Substitutions in a nanobody designed against a molybdopterin synthase sulfur carrier subunit

The target was the molybdopterin synthase sulfur carrier subunit of Candidatus Aeolococcus gillhamiae.

Target sequence: MTGSAPPLEIRVLLFGMLRERLHAARLCIHEPVATVSELWDVVTTGRPDVATTRGSVRCACNLEYCQWDAPLTNGDEVAFMPPVCGG

Starting nanobody, numbered sequentially along the chain: EVQLVESGGGLVQPGGSLRLSCAASGRTFNVYRMGWYRQAPGKGRELVAGIDVARDETGYADSVKGRFTISRDNAKNTLYLQMNSLRPEDTAVYYCAFLGVRRGGEVIHLTLYWGQGTLVTVSS

The two are predicted to dock like this:
């Protein structure tokens, strides 16, 4: 019997400097995360230099831009998109 | 089952020091990254220090650079945070987190383990 919320399976896509600095383009997260913000915390654990860039990053859930407090559903695909190259 | 237990929190005057420890026990897993988060009353959770295990690199939030030092022992089952020159704004509950990893082809599978937190209060 689990005493906590069940984990979600979330696919994460990383672009630009996030892909480069986190050394991954695609991640599969199996965690009890409720929001995009919590997912970001998982993805950036151990990299505070990346975590602090959140303010310049846009997020999308299932190909639609979303807010950081957007709720997650099992099977969602979340993209983190830093500013475009050259800027 | 993986368990993380923090210790070392307490009350300290501004300018003082504390050393936090986080002991990991239970099932063996491959560690991808480790980190210390903090959450002050009424504020969001902030990642303040981290270790990227695969690259043997450490990183810090700007607010703690030069004052905090993250480290681990050779057995890799204990994580530390040395906090020096503490300020009232460092008051928070501090949480350790271990990010476990399993690779499946091109996809990296991540699992995050959290400790229960240890309170640090910086006050005169």

No binder described here was made or assayed, and all structures and binding effects are predictions.

Trial 1. The CDR3 substitution I108L improved predicted binding. Ile108 had packed against target Ala24 and Leu27 and formed a backbone hydrogen bond with Cys28. Leu108 lost the Ala24 contact but added a backbone bond to target Arg26, while binder Leu110 gained one to target His30. Leucine, which branches farther from the main chain, may have allowed better pairing with this target strand. The variant became the parent sequence.

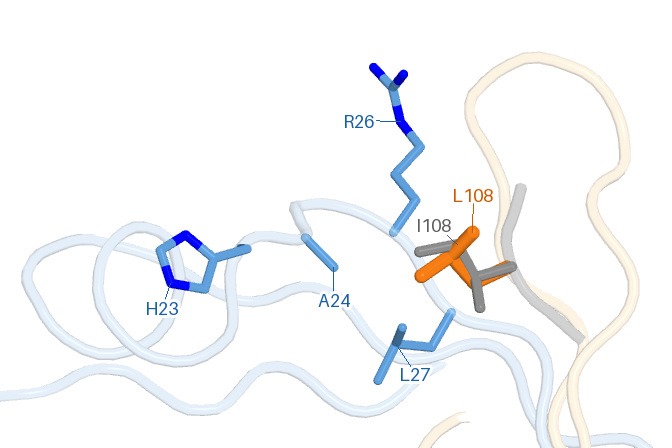
I108L near target His23, Ala24, Arg26 and Leu27, with the old side chain gray, the new one orange and target residues blue. The close-ups each come from a single predicted structure, whose polar contacts are dashed; the discussion ignores those that don't recur across predictions.

Trial 2. Combining R33Y in CDR1 with L110F in CDR3 greatly reduced predicted binding. Arg33 had hydrogen-bonded to the backbone of target Val43 and Thr45, and Leu110 had rested against target Leu27 and Ile29. The variant could not be placed reliably on the target, and the effects of the two aromatic rings were inseparable.

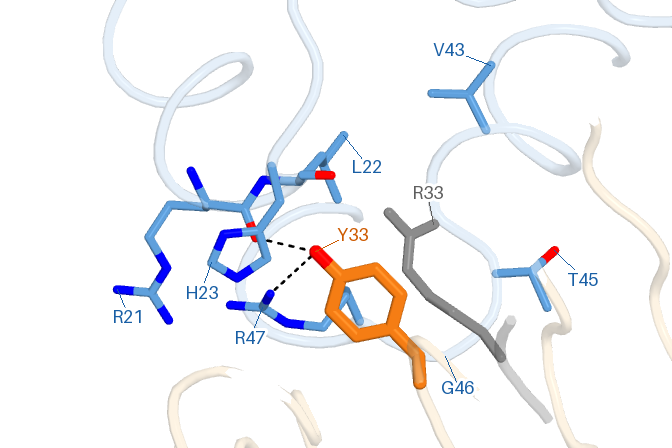
R33Y with target Arg21 to His23, Val43 and Thr45 to Arg47.

Trial 3. With R33L alone, predicted binding was sharply reduced. No dependable complex was obtained. A leucine side chain cannot donate hydrogen bonds, so losing those from Arg33 to the target backbone was a plausible cause.

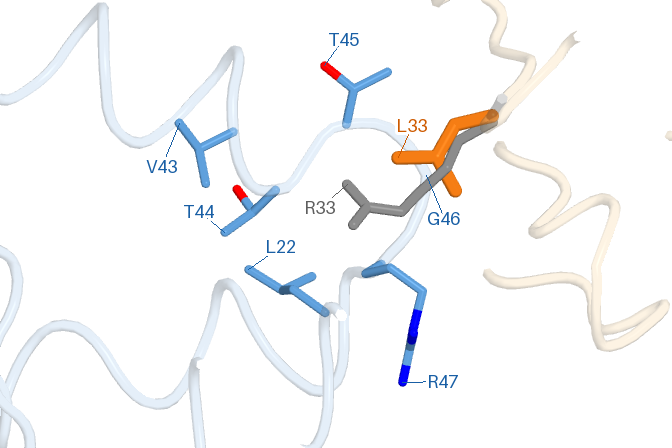
R33L with target Leu22 and Val43 to Arg47.

Trial 4. Predicted binding was improved by E106D in CDR3. The shorter Asp106 only grazed target Arg26, with which Glu106 had formed a salt bridge. However, binder Leu108 gained packing against target Ala24, and binder His109 against target His30, suggesting that a better seated loop outweighed the lost ion pair. The substitution was retained.

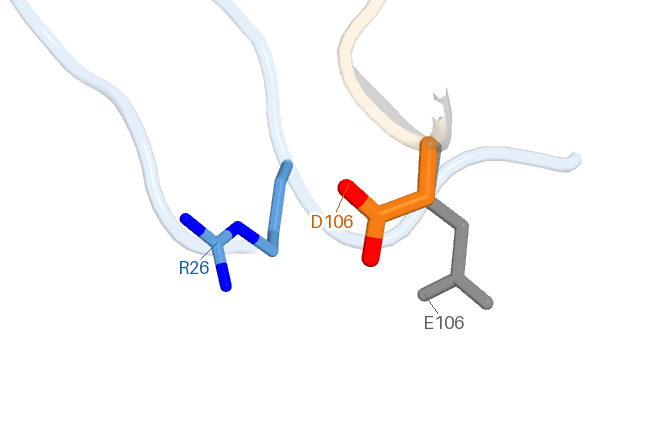
E106D beside target Arg26.

Trial 5. R33K together with L108G left predicted binding greatly reduced. The binding geometry was uncertain. Lysine preserved the charge at position 33 but lacked arginine's broad hydrogen-bonding group, while glycine removed the side chain that had covered target Ala24 and Leu27. Either could have been responsible.

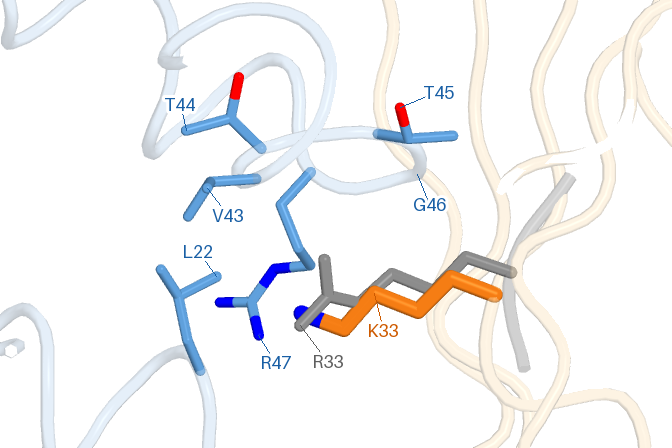
R33K with target Leu22 and Val43 to Arg47.

Trial 6. R55N in CDR2 and T111Y in CDR3 jointly improved predicted binding. Asn55 gave up the hydrogen bond and packing that Arg55 had made with target His23, whereas Tyr111 packed against target His30, which threonine had scarcely reached. Binder Val107 gained contact with target Cys28, although binder Arg33 and Tyr37 each lost an interaction with target Thr45. Ring packing offered a possible explanation, but neither substitution was tested alone. Both entered the parent sequence.

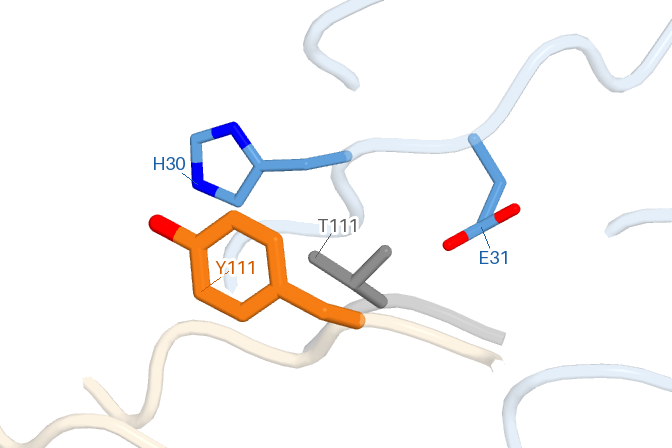
T111Y beside target His30 and Glu31.

Trial 7. G59D in CDR2 reduced predicted binding. Glycine had made only marginal contact with target Pro48. Asp59 packed against Pro48 and Asp49 but brought its negative charge close to that of Asp49, which may have been unfavorable in this background.

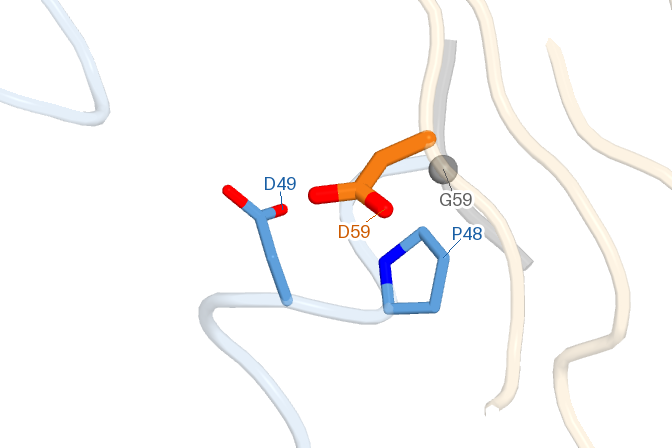
G59D beside target Pro48 and Asp49.

Trial 8. Predicted binding was reduced when G59R was paired with Y111R. Arg59 added packing and a salt bridge to target Asp49, but also approached the positively charged target Arg47. Arg111 lost the tyrosine's packing against target His30. Repulsion, lost packing or both may have outweighed the salt bridge.

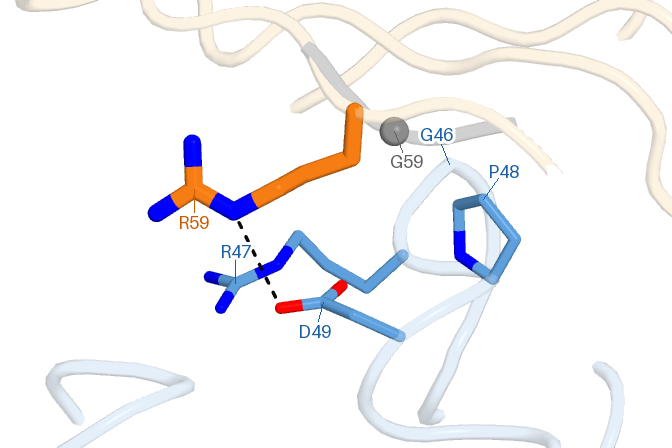
G59R with target Gly46, Arg47, Pro48 and Asp49.

Trial 9. Introducing R33N improved predicted binding. Asn33 relinquished the hydrogen bond to the target Val43 backbone, but kept that to the Thr45 backbone and still packed against Arg47. Binder Tyr37 gained a bond to the backbone of target Gly46, and binder Asp52 gained a bond to target His23 and packing against Arg47. A compact, neutral donor apparently preserved the backbone contact while letting its neighbors approach. Asn33 was carried forward.

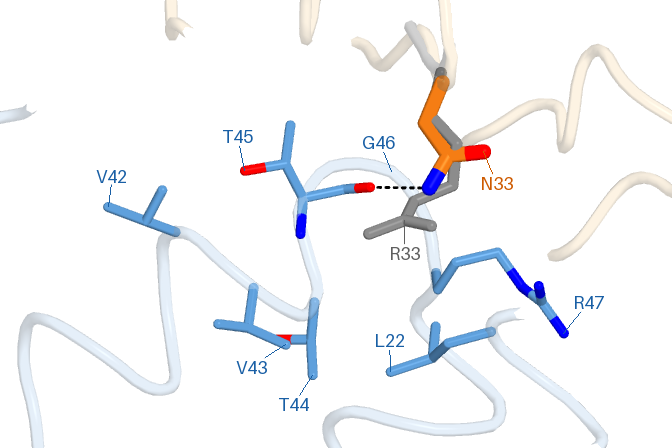
R33N with target Leu22 and Val42 to Arg47.

Trial 10. The combination of N55R and G59D improved predicted binding. The restored Arg55 packed against and hydrogen-bonded to target His23, which asparagine had hardly reached, and also bonded to the target Glu20 backbone. Asp59 again packed against target Pro48 and Asp49 despite the like charge. Since G59D alone had been unfavorable in trial 7, its effect was either offset by Arg55 or altered by the new background, which included Asn33. Both substitutions were kept.

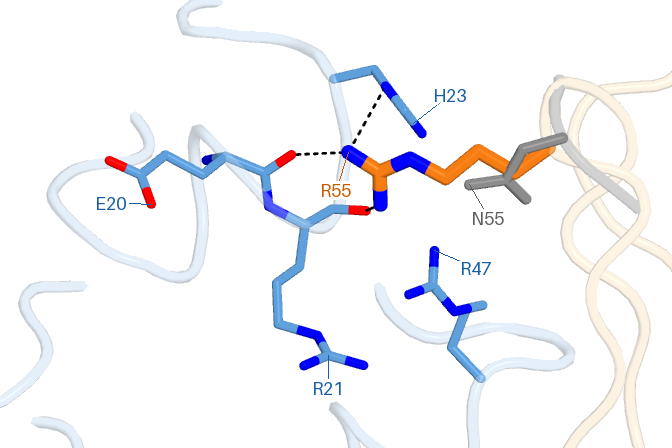
N55R with target Glu20, Arg21, His23 and Arg47.

Trial 11. V107L in CDR3 resulted in reduced predicted binding. Val107 had lain against target Arg26, Leu27 and Cys28, whereas leucine packed against Arg26 alone. Binder Leu108 also lost its packing against target Ala24 and its backbone bond to Arg26. The smaller, beta-branched valine probably suited the strand pairing better.

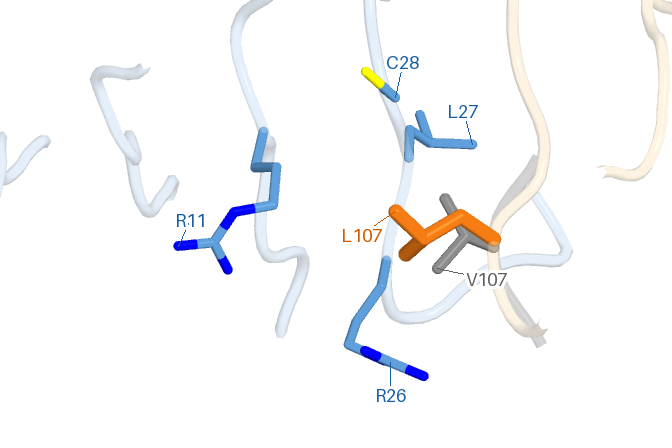
V107L with target Arg11, Arg26, Leu27 and Cys28.

Trial 12. With D52E in CDR2 and Y111R, predicted binding was reduced. Asp52 had hydrogen-bonded to target His23 and formed a salt bridge with Arg47. Glu52 made little contact with either despite its identical charge, suggesting that side-chain length mattered. Arg111 again lost the packing against target His30, so the cost could not be assigned to one position.

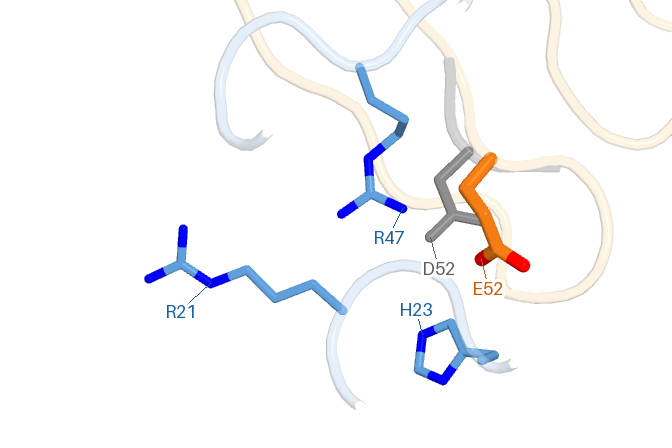
D52E with target Arg21, His23 and Arg47.

Trial 13. R55L and L108F together reduced predicted binding. Leu55 still packed against target His23 but could not reproduce arginine's hydrogen bonds to that residue and the Glu20 backbone. Phe108 preserved the contacts of leucine. The missing polar bonds were the most visible difference, although a cost from the larger ring was not excluded.

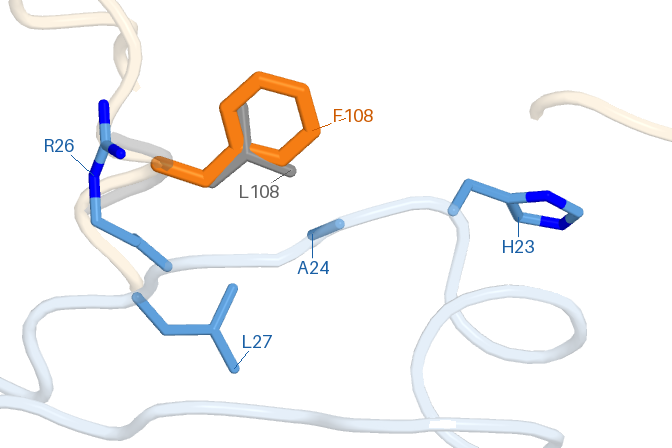
L108F with target His23, Ala24, Arg26 and Leu27.

Trial 14. Predicted binding was greatly reduced by Y32R in CDR1 combined with D59G. Like tyrosine, Arg32 hydrogen-bonded to the target Leu22 backbone, but Gly59 lost the packing against target Pro48 and Asp49. Binder Asn33 lost its bond to target Thr45, and both it and binder Leu47 ceased to pack against target Arg47. The grip on this target loop appeared to loosen, through either substitution or both.

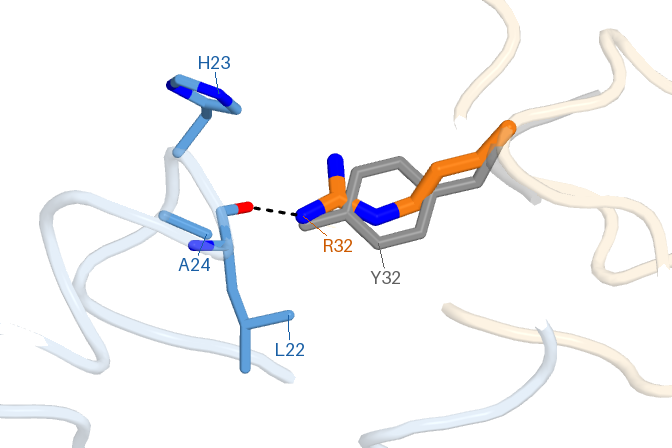
Y32R with target Leu22, His23 and Ala24.

Trial 15. Pairing A97Y in CDR3 with L108F reduced predicted binding. Tyr97 packed against target Thr45, which alanine had only brushed, while Phe108 lost contact with target Leu27. Binder Asn33, Leu47 and Asp52 all lost packing against target Arg47. The added bulk may have displaced the nanobody from that residue.

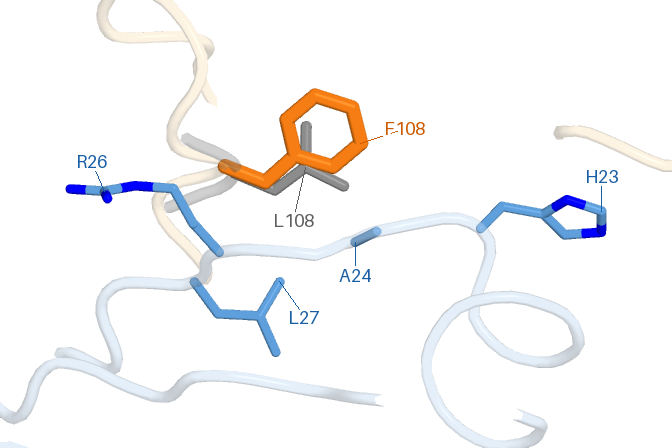
L108F with target His23, Ala24, Arg26 and Leu27.

Trial 16. A97T on its own greatly reduced predicted binding. The model gave no trustworthy arrangement of the two proteins. Ala97 had had little contact with target Thr45, so lost contacts did not explain the result. Position 97 may have tolerated extra bulk poorly, or been sensitive to branching.

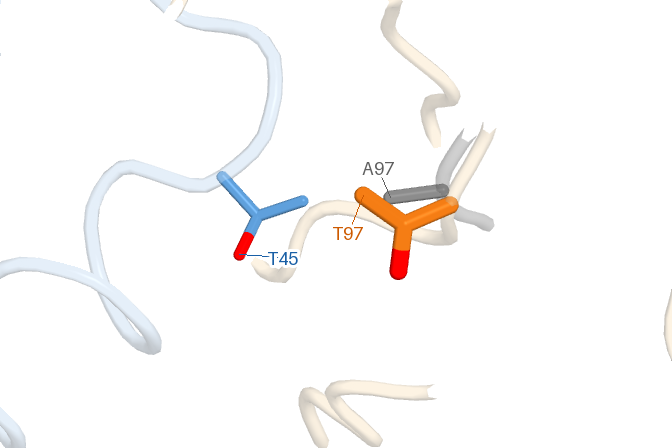
A97T beside target Thr45, with the variant superimposed on the pose of the parent sequence.

Trial 17. After L99F in CDR3, predicted binding was markedly reduced. Leu99 had packed against target Thr45, and the variant could not be positioned with confidence. The rigid aromatic ring may have been too large for this site.

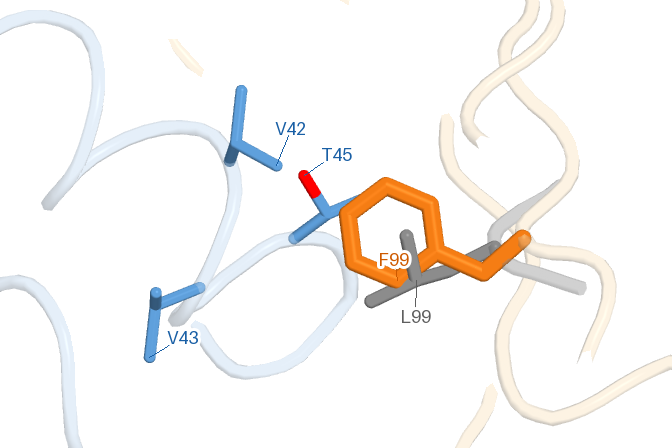
L99F with target Val42, Val43 and Thr45.

Trial 18. D52N with D59L strongly reduced predicted binding. Neutral Asn52 lost the salt bridge to target Arg47 and the hydrogen bond to His23. Leu59 packed against target Arg47, Pro48 and Asp49 without the like-charge contact, but the pair still fared poorly. Removing both carboxylates near Arg47 was a possible cause.

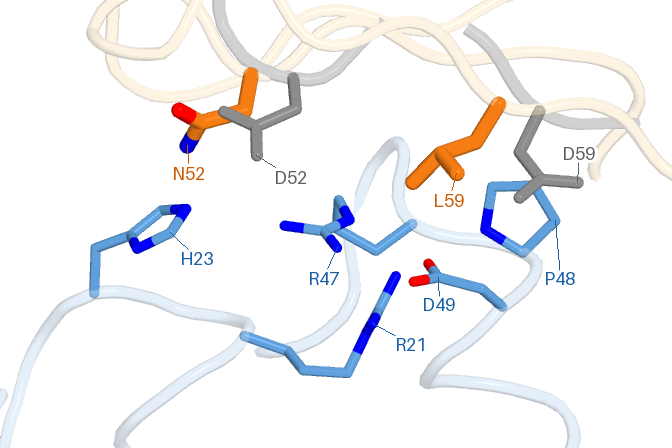
D59L and D52N with target Arg21, His23 and Arg47 to Asp49.

Trial 19. Predicted binding was greatly reduced by D59W. Trp59 packed against target Pro48 and Asp49, as aspartate had, and removed the like-charge pairing, so the contacts did not account for the loss. A large hydrophobic ring may have been ill suited to this charged surface.

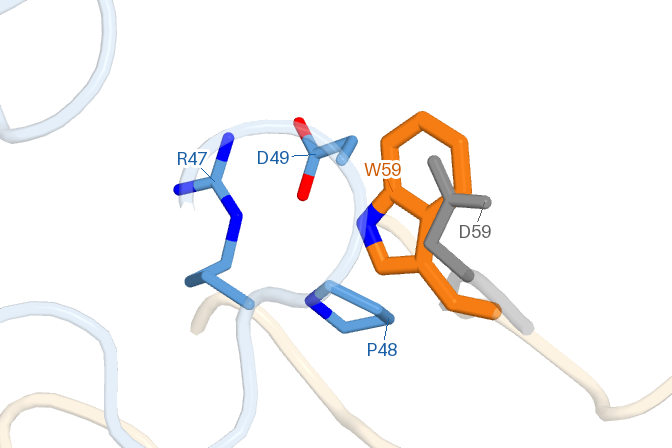
D59W with target Arg47, Pro48 and Asp49.

The best design was that of trial 10, which carried R33N, G59D, E106D, I108L and T111Y, with position 55 returned to arginine. Its predicted binding was greatly improved over the start, and its interface was modelled with confidence.

Final sequence: EVQLVESGGGLVQPGGSLRLSCAASGRTFNVYNMGWYRQAPGKGRELVAGIDVARDETDYADSVKGRFTISRDNAKNTLYLQMNSLRPEDTAVYYCAFLGVRRGGDVLHLYLYWGQGTLVTVSS

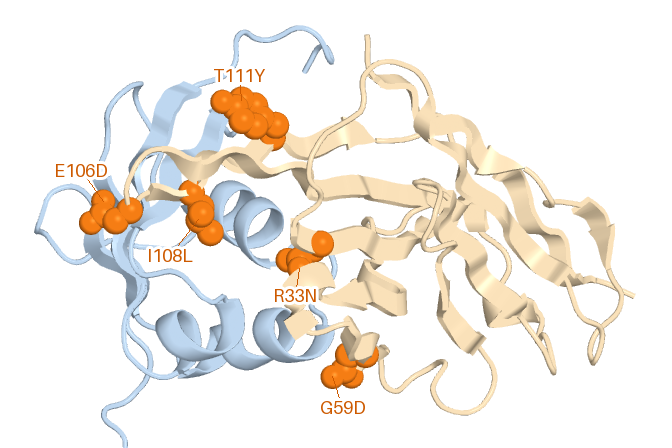
The final complex, with the target pale blue, the binder pale orange and side chains that differ from the start as orange spheres.

The predictions favored a CDR3 that paired its backbone with the target strand from Arg26 to Glu31, using aliphatic side chains at binder Val107, Leu108 and Leu110. Binder Tyr111 covered target His30, and binder Asp106 formed a salt bridge with target Arg26 in the final model. Around target Thr45 to Arg47, they favored a short hydrogen-bond donor at binder position 33, a small alanine at 97 and leucine at 99. Binder Asp52 supplied a short acid between target His23 and Arg47, and binder Arg55 a long donor reaching target His23 and Glu20. Support for binder Asp59 depended on the background.

The clearest substitutions to avoid were leucine at binder position 33 or 107, threonine at 97, phenylalanine at 99 and tryptophan at 59. Changes to Asp52, phenylalanine at 108 and arginine at 111 were also disfavored, although only tested in combinations.